# Designing an antibody Fv against an Aphanomyces astaci CS domain protein

Leu96 offers a hydrophobic side chain on a short helix of our target, a CS domain-containing protein from Aphanomyces astaci.

Every structure and binding outcome here comes from prediction, with nothing measured.

Target sequence: MARRSSAILDDAAAAYHPTDDDATAILSRAVDPSGQFGWTQTLEELYVYVPVRPRIVRKGVNVLATQSTDHHWFTVIVDTIPRVHAQLAAPVQCALLDWEIAAQKESSPFYTRAVLATSTGPSMEVCITLVKQAPARWGSLFS

Starting Fv: VH: EVQLQQSGAELVRPGALVKLSCKASGFTLYRRVLHWVKQRPEQGLEWIGWIAPSRDRTIYDPRFRGKASITADTSSNTAYLQLSSLTSEDAAVYYCATGKRPLSLTMSYWGQGTTLTVSA VL: DIQMTQSPSSLFASLGGKVTITCKASQDIGKSLAWFQHKPGKGPRLLIHYASTLQPGIPSRFSGSGSGRDYSFSISNLEPEDIATYYCLQYNSPSTFGGGTKLEIK

Predicted starting complex, target first:
């Protein structure tokens, strides 16, 4: 079972009154203690990062956001193995779910400044975008 | 003063192609989701699709794939709906719509509509 | 594809009365449901999103409720300007309008 992320910011950040330009500001970033995923957020969006092997192919990855009355499941499967399977802290707009496989960039919570190429290639991640149902700062990714 | 201004009425022949426009003012389309909606009196409202330029994504209702093409030109802050191989069933009022916030799927702002007439 | 079944297709009601319109989705849509008012010669007007959240400026006599597959929309204290056609829209995957309900007031 994936572990829950902790809140990064205190209550003072909750009084933030955003504008359209402020909607793109990164409000927090965290890596789950399990190392299975990291995430960042803006007022409207969640970005989730799942480290994967260097030669991963798209057919080996499934990303699902399933929303029902009682459940907000988020699932990331890599090579048939569930890497993330947990309840989102609040509803998202499932139709706007998007993801890609990309080399790790500075936006990733896993990024280190001294990124070195390995014999297996660059560090790769599944980069997932979720859009919140209601703009708000989330204290954790999962409930 | 948020506004969606649509292009004027069109009268076209069957088999032709038409491109309708929707110009946004008071906000930037780049981070918005913009929808196109078809309205016929007996068919009600039909959702055609949406475009999200910042995500480089366009989604269509299956009934409009091959009929409709949605594009956006962010430099002119304008979205477009192209309809091909026109028939009498394409005669309708076409609306564009968008939300009040970036990346919102709600349709809070609507254009005035563009009437498309298809005649021999 | 998610199908939306809206009932009834038309309604007759009296001023000051109350009407209720329903929409049923072919699968659970997680409250990703909006309600619109459409009058001839005007663009549609968003009334409610997320099943029950009123848009700013919409009178409280409009209300919405529901969850899962089953959603309701009500107008109380009917006024002459409420003569319109009303539509639900699911936006969970990706978007589908209901068939509409034409409201007539006597």
């Amino acid at each position: 079972m994936a572990r829950r992320s902790s809140a990064i910011l205190d209550d003072a950040a909750a009084a933030y009154h955003p504008t359209d330009d402020d909607a793109t500001a990164i409000l927090s970033r965290a890596v789950d203690p399990s190392g299975q995923f990291g995430w960042t957020q803006t007022l409207e969006e969640l970005y989730v990062y799942v480290p994967v092997r260097p030669r991963i192919v798209r057919k080996g990855v499934n990303v699902l956001a399933t929303q029902s009355t009682d459940h907000h499941w988020f699932t990331v499967i890599v090579d048939t193995i569930p890497r993330v399977h947990a309840q989102l802290a609040a509803p998202v707009q499932c139709a706007l779910l998007d993801w890609e496989i990309a080399a790790q960039k500075e936006s990733s919570p896993f990024y280190t400044r001294a990124v070195l190429a390995t014999s297996t290639g660059p560090s790769m991640e599944v980069c997932i975008t979720l859009v919140k149902q209601a703009p708000a700062r989330w204290g954790s990714l999962f409930s | 003063e948020v506004q969606l201004q649509q292009s004027g009425a069109e009268l076209v022949r069957p088999g032709a192609l038409v491109k309708l426009s929707c110009k946004a003012s008071g906000f930037t389309l780049y981070r918005r989701v913009l929808h196109w909606v078809k309205q016929r009196p007996e068919q009600g409202l039909e959702w055609i699709g949406w475009i999200a330029p910042s995500r480089d994504r366009t989604i269509y209702d299956p009934r409009f794939r091959g009929k409709a093409s949605i594009t956006a030109d962010t430099s002119s802050n304008t979205a477009y709906l192209q309809l091909s191989s026109l028939t009498s069933e394409d005669a309708a009022v076409y609306y564009c719509a968008t939300g009040k916030r970036p990346l919102s799927l709600t349709m809070s702002y609507w254009g005035q509509g563009t009437t498309l007439t298809v005649s021999a | 594809d998610i199908q939306m079944t809206q009932s009834p297709s038309s309604l007759f009601a009296s001023l000051g009365g109350k009407v209720t319109i329903t929409c049923k989705a072919s699968q659970d849509i997680g409250k990703s449901l909006a309600w619109f008012q459409h009058k001839p010669g005007k663009g549609p007007r968003l009334l409610i999103h997320y099943a029950s959240t009123l848009q700013p400026g919409i009178p409280s006599r409009f209300s919405g409720s529901g969850s899962g597959r089953d959603y309701s929309f009500s107008i109380s204290n009917l006024e002459p300007e409420d003569i319109a056609t009303y539509y639900c829209l699911q936006y969970n995957s990706p978007s589908t309008f209901g068939g509409g309900t034409k409201l007539e007031i006597k």

Binder residues carry the label VH or VL, and unlabelled residues belong to the target. Numbering runs sequentially along each chain.

## VH W50R, VH R57I and VL Y50Q

In the starting design, VH Trp50 rests against Leu96, VH Arg57 hydrogen-bonds to the Leu96 and Leu97 backbone and touches Asp98, and VL Tyr50 meets Pro91 and Gln133.

The predicted effect on binding is strongly negative, so the start remains the running best. The mutant has no reliable docked position. Lost hydrophobic cover and hydrogen bonds could both contribute.

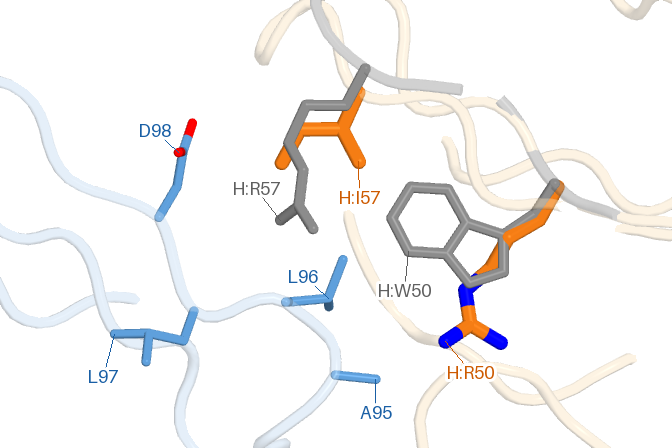
VH R57I and W50R overlaid on the earlier pose near Ala95, Leu96, Leu97 and Asp98, with old side chains gray, new ones orange and target residues blue. Here and below, any dashes link polar atoms that lie close in one sampled model; the text counts only contacts that most of the models share.

## VH G99S

VH Gly99, in CDR-H3, has no consistent contact with the target.

With this mutation, the binder is expected to outbind the running best, and we keep it. Serine makes no steady contact either, so the interface does not explain the gain. Perhaps replacing flexible glycine steadies the loop.

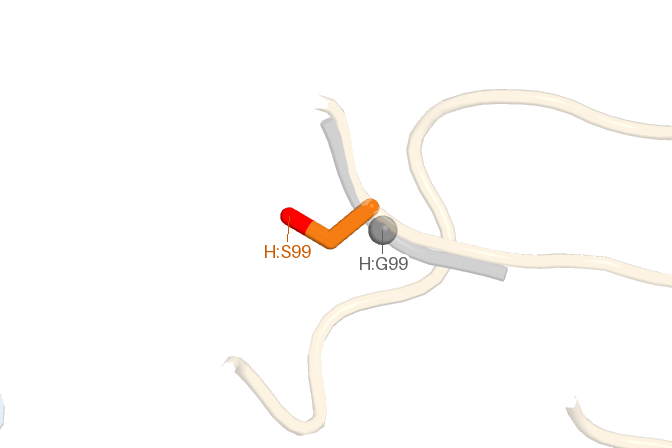
VH G99S, with no target residue near enough to draw.

## VH R32K, VL S32R and VL Y91R

VH Arg32 in CDR-H1 currently forms a salt bridge with Asp21. VL Ser32 has no steady partner, and VL Tyr91 grazes Ala95 and Gln133.

The computed consequence is greatly weakened binding, and the mutant is discarded. No dependable pose emerges. Two long, charged arginines may be hard to accommodate here.

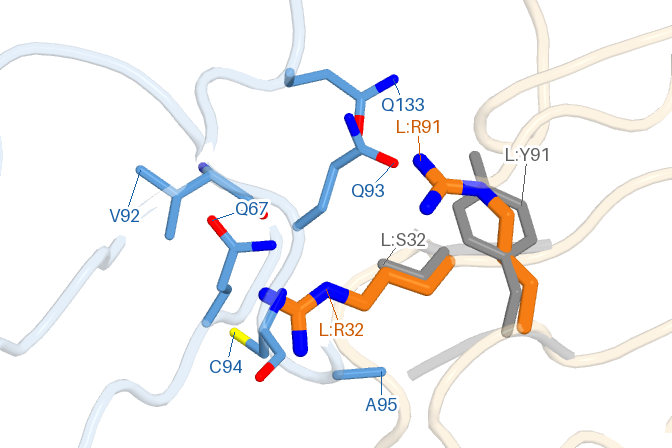
VL S32R and Y91R overlaid on the earlier pose near Gln67, Gln93, Ala95 and Gln133.

## VH R31Y and VL Y50F

VH Arg31 lies against Thr24 and pairs with Glu45, while VL Tyr50 in CDR-L2 contacts Pro91 and Gln133.

The modelled effect on binding is negative, and neither mutation stays. VL Phe50 keeps both contacts, whereas VH Tyr31 meets Asp20 instead of its former partners. Contacts appear elsewhere, including VH Pro102 against Ala23 and Glu44, but they may not repay the lost salt bridge.

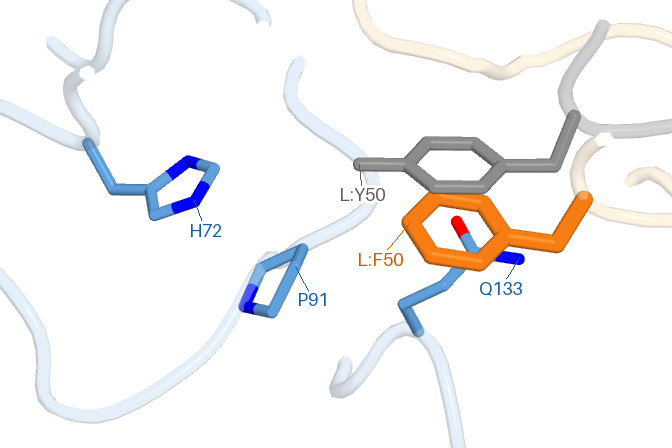
VL Y50F beside His72, Pro91 and Gln133.

## VH R31K, VH L103F and VL G30E

VH Arg31 pairs with Glu45. VH Leu103 in CDR-H3 sits against Glu45 and Val131, its backbone bonded to Gln93, and VL Gly30 brushes Gln67 and Ser68.

With these three included, the binder is predicted to fall far short of the running best, and it cannot be placed with confidence. Lysine preserves charge but shortens reach, and the two larger replacements may crowd their sites.

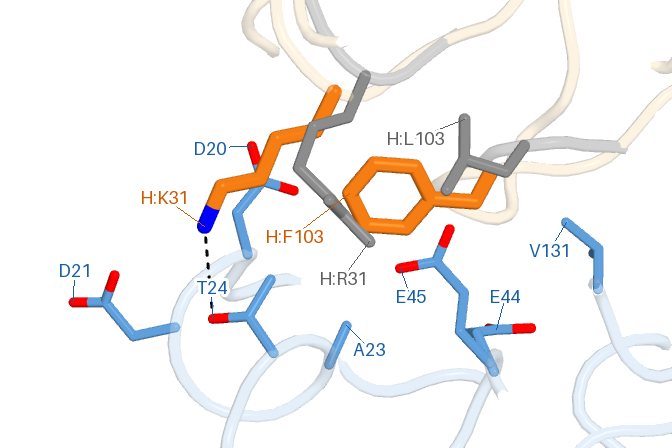
VH L103F and R31K near Asp20, Thr24, Glu44, Glu45 and Val131.

## VH R55E, VL D28L and VL N92P

VH Arg55 in CDR-H2 bridges to Glu45, bonds to the Leu96 backbone and touches Thr129. VL Asp28 contacts Ser68, and VL Asn92 shares a backbone hydrogen bond with Ala95.

The predicted consequence is much weaker binding, without a settled pose. Glutamate would probably repel Glu45, and proline lacks a backbone NH and constrains the loop, so there are several suspects.

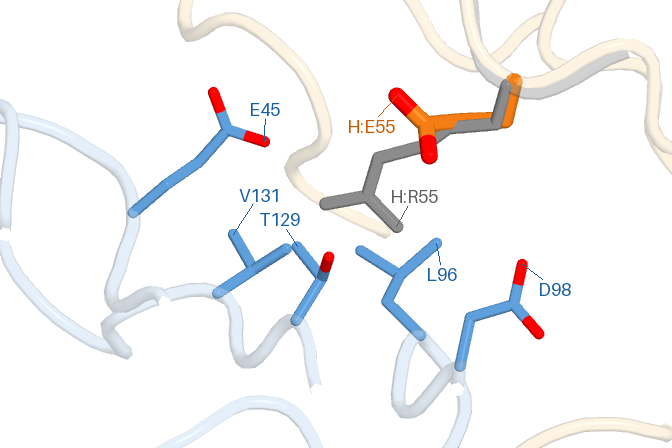
VH R55E overlaid on the earlier pose near Glu45, Leu96, Asp98 and Thr129.

## VH L103I, VH L105F and VL Y91L

Both VH leucines bond to Gln93 through their backbones. VH Leu103 lies against Glu45 and Val131, VH Leu105 against Ala95 and Leu96, and VL Tyr91 skims Ala95 and Gln133.

The computed effect on binding is sharply negative, leaving no trustworthy complex to inspect. Earlier branching or an added ring might disturb how CDR-H3 fits around Gln93.

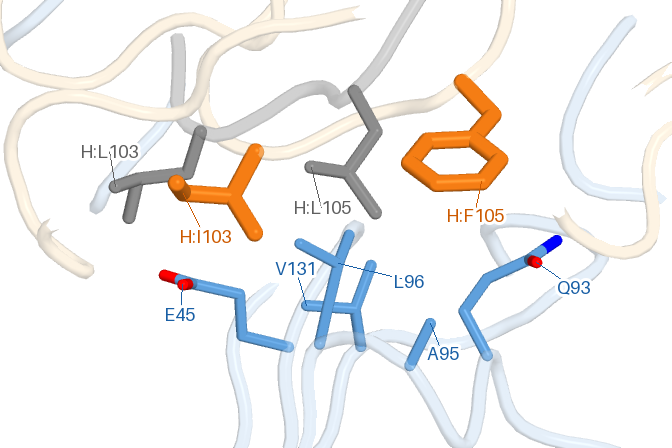
VH L103I and L105F near Glu45, Gln93, Ala95, Leu96 and Val131.

## VH V33L, VH A52L and VL K31A

VH Val33 only just reaches Leu96, VH Ala52 has no steady contact, and VL Lys31 grazes Thr69.

Carrying these mutations, the binder is predicted to outbind the running best, and all three go forward. VH Leu33 now presses against Leu96, while VH Leu52 and VL Ala31 have no steady partners. The salt bridge to Glu44 passes from VH Arg101 to VH Arg31, and contacts with Val131 and Pro91 drop away. The longer VH Leu33 plausibly buries Leu96 better, though its contribution is not isolated.

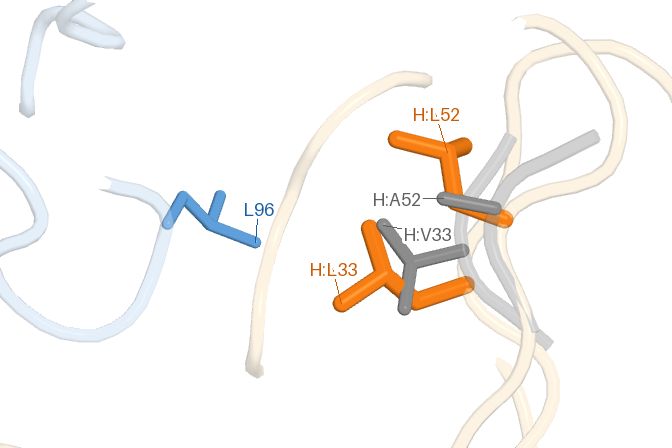
VH V33L and A52L with Leu96.

## VH W50Q, VH L105Y and VL I29E

VH Trp50 and VH Leu105 both flank Leu96, the latter also meeting Gln93 and Ala95. VL Ile29 lightly touches Gln67.

The expected consequence is severely weakened binding, and the mutant is dropped. It finds no convincing pose. All three replacements add polarity, which may spoil the packing around Leu96 or within CDR-L1.

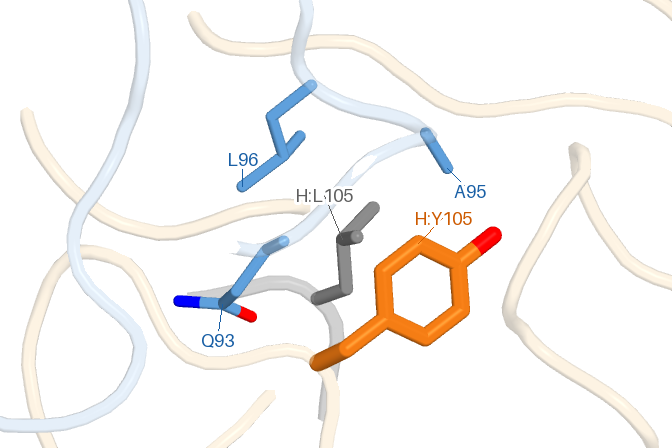
VH L105Y beside Gln93, Ala95 and Leu96.

## VH R55T, VH S104G and VL G30E

VH Arg55 pairs with Glu45, VH Ser104 brushes Gln93, and VL Gly30 now shares a backbone hydrogen bond with Gln67.

The predicted effect on binding is heavily negative, and the docking is uncertain. Threonine cannot replace the salt bridge. However, VL G30E also appears in an earlier losing mutant, so the blame stays unassigned.

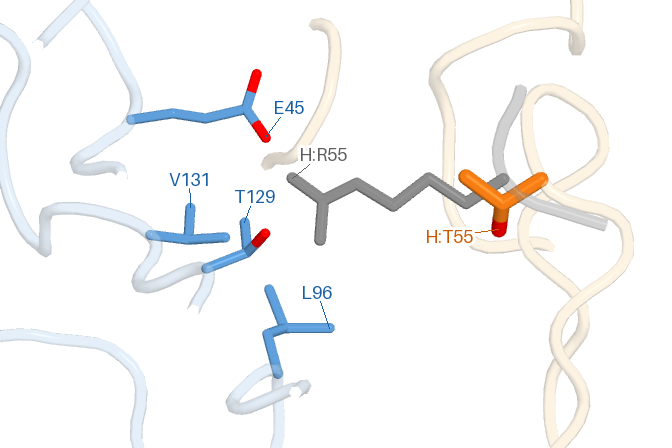
VH R55T overlaid on the earlier pose near Glu45, Leu96, Thr129 and Val131.

## VL D28E, VL G30R and VL S93F

VL Asp28 rests on Ser68, VL Gly30 bonds to the Gln67 backbone, and VL Ser93 in CDR-L3 skims Ala95.

With this set, the binder is expected to underperform the running best by a wide margin. VL Glu28 loses contact, VL Arg30 lies against Gln67 without the backbone bond, and VL Phe93 meets Ala95. The pose shifts, and VH Arg57 releases Leu96, Leu97 and Asp98. Added bulk on VL may lever VH out of place.

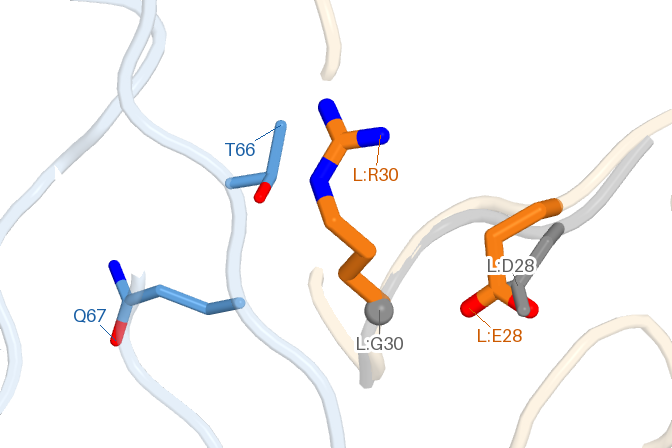
VL G30R and D28E near Thr66 and Gln67, with the old binder overlaid on the new pose.

## VH S54Y and VL P94L

VH Ser54 in CDR-H2 makes no steady contact, and VL Pro94 grazes Ala95.

The modelled consequence is strengthened binding, making this the running best. VH Tyr54 lightly reaches Thr24, Glu45 and Tyr47, while VL Leu94 still only grazes Ala95. VH Arg57 gains a salt bridge with Asp98 and VH Leu103 gains contact with Glu44, so the benefit may be partly indirect.

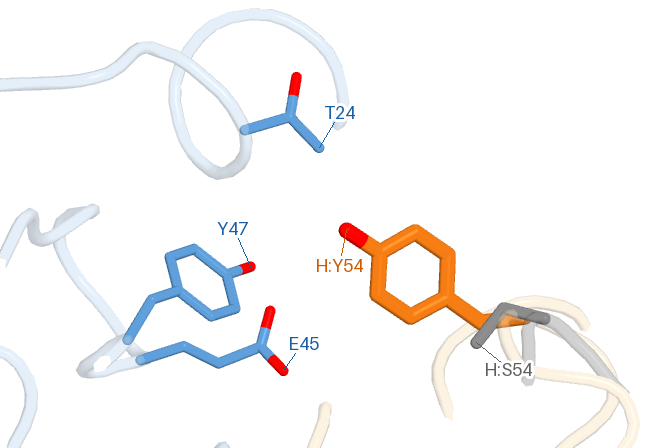
VH S54Y beside Thr24, Glu45 and Tyr47.

## VH L34I and VH P53V

Neither VH Leu34 in CDR-H1 nor VH Pro53 in CDR-H2 steadily contacts the target.

The predicted effect on binding is neutral, and the pair is not kept. The replacements also lack steady contacts. VH Arg55 picks up Tyr47 as VL Ser67 loses Thr69, perhaps an even trade.

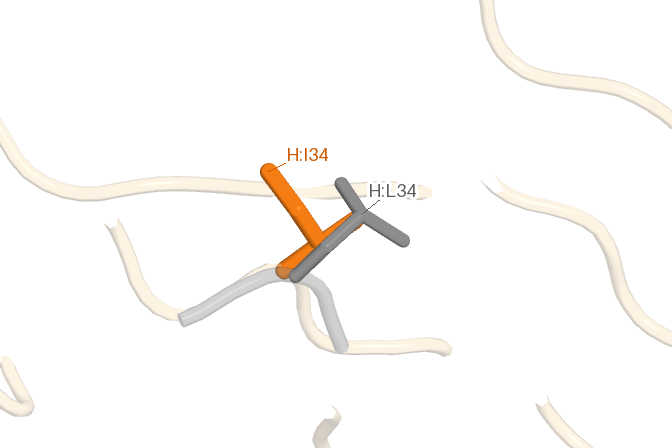
VH L34I, with no target residue within drawing range.

## VL I29V and VL G30T

In CDR-L1, VL Ile29 brushes Gln67, and VL Gly30 now just touches Gln67 and Ser68.

As long as both are included, the binder is predicted to underperform the running best. VL Thr30 settles against Gln67 and Ser68, but VL Val29 loses touch, VL Asp28 leaves Ser68 and VL Ser67 leaves Thr69. A side chain in place of glycine may hold its neighbours away from the target.

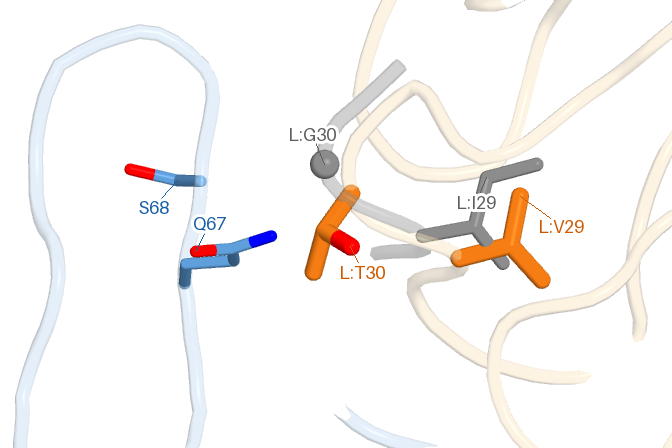
VL G30T and I29V beside Gln67 and Ser68.

## VH P102K and VH L103H

VH Pro102 grazes Glu44. VH Leu103 lies against Glu44 and Glu45, with its backbone bonded to Gln93.

The computed consequence is much weakened binding. VH Lys102 bonds to the Asp21 backbone, and VH His103 bonds to Glu45 while retaining Gln93. Yet the pose moves: VH Arg31 loses Glu44, and VH Arg55 trades Glu45 for Asp98. The new hydrogen bonds seem to come at the cost of a better charge arrangement.

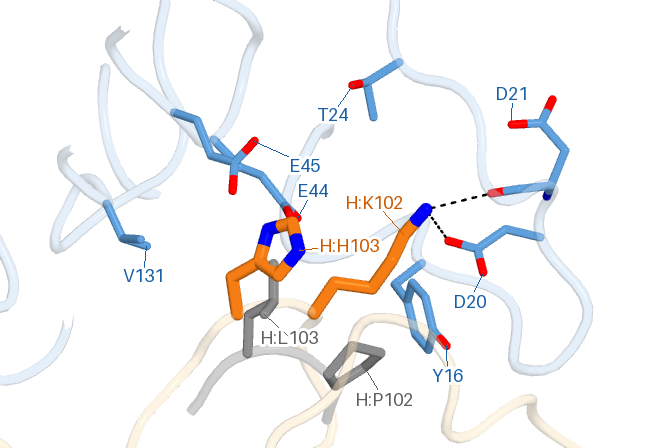
VH L103H and P102K near Asp21, Glu44, Glu45 and Val131.

## VH R32Y

VH Arg32 has no steady target contact in the running best.

The effect of this mutation on predicted binding is neutral, and it is not adopted. VH Tyr32 hydrogen-bonds to His17, and VH Arg101 gains contact with Tyr16. These peripheral contacts apparently add little.

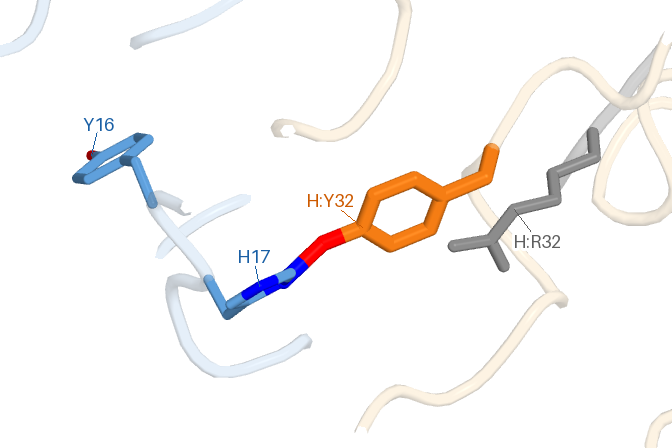
VH R32Y beside Tyr16 and His17.

## VH T28A, VH L33F and VH Y54I

VH Thr28 has no steady partner, VH Leu33 rests on Leu96, and VH Tyr54 skims Thr24, Glu45 and Tyr47.

With these mutations, the binder is expected to trail far behind the running best, and no reliable pose results. Phenylalanine may be too bulky beside Leu96, although the other changes could matter too.

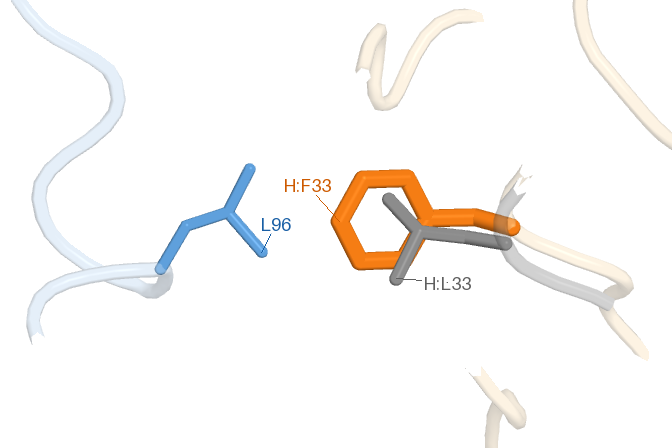
VH L33F beside Leu96.

## The final design

The overall best carries VH V33L, A52L, S54Y and G99S with VL K31A and P94L. It is predicted to bind far better than the start, with a confidently modelled interface.

Final Fv: VH: EVQLQQSGAELVRPGALVKLSCKASGFTLYRRLLHWVKQRPEQGLEWIGWILPYRDRTIYDPRFRGKASITADTSSNTAYLQLSSLTSEDAAVYYCATSKRPLSLTMSYWGQGTTLTVSA VL: DIQMTQSPSSLFASLGGKVTITCKASQDIGASLAWFQHKPGKGPRLLIHYASTLQPGIPSRFSGSGSGRDYSFSISNLEPEDIATYYCLQYNSLSTFGGGTKLEIK

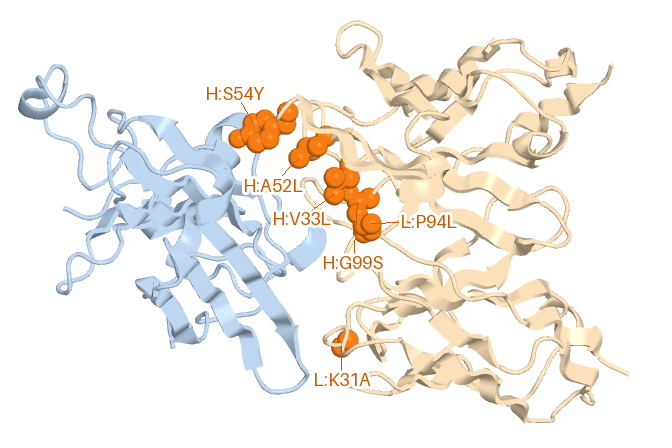
The final complex, with the target pale blue, the binder pale orange and side chains that differ from the start as orange spheres.

## What this target wants

The predictions favor hydrophobic cover for Leu96 from VH Leu33, Trp50 and Leu105. Around it, they favor arginines facing acids: VH Arg31 with Glu44, VH Arg55 with Glu45, and VH Arg57 with Asp98. Backbone hydrogen bonds complete the fit, from VH Leu103 and Leu105 to Gln93, VL Asn92 to Ala95, and VL Gly68 to Thr69.

Because most mutations come in groups, warnings about single positions remain inferences. The predictions favor keeping VL Gly30, since every mutant replacing it fares worse. They argue against removing those three arginines, making VH position 50 polar, or putting aromatic rings in place of the leucines at VH positions 33, 103 and 105.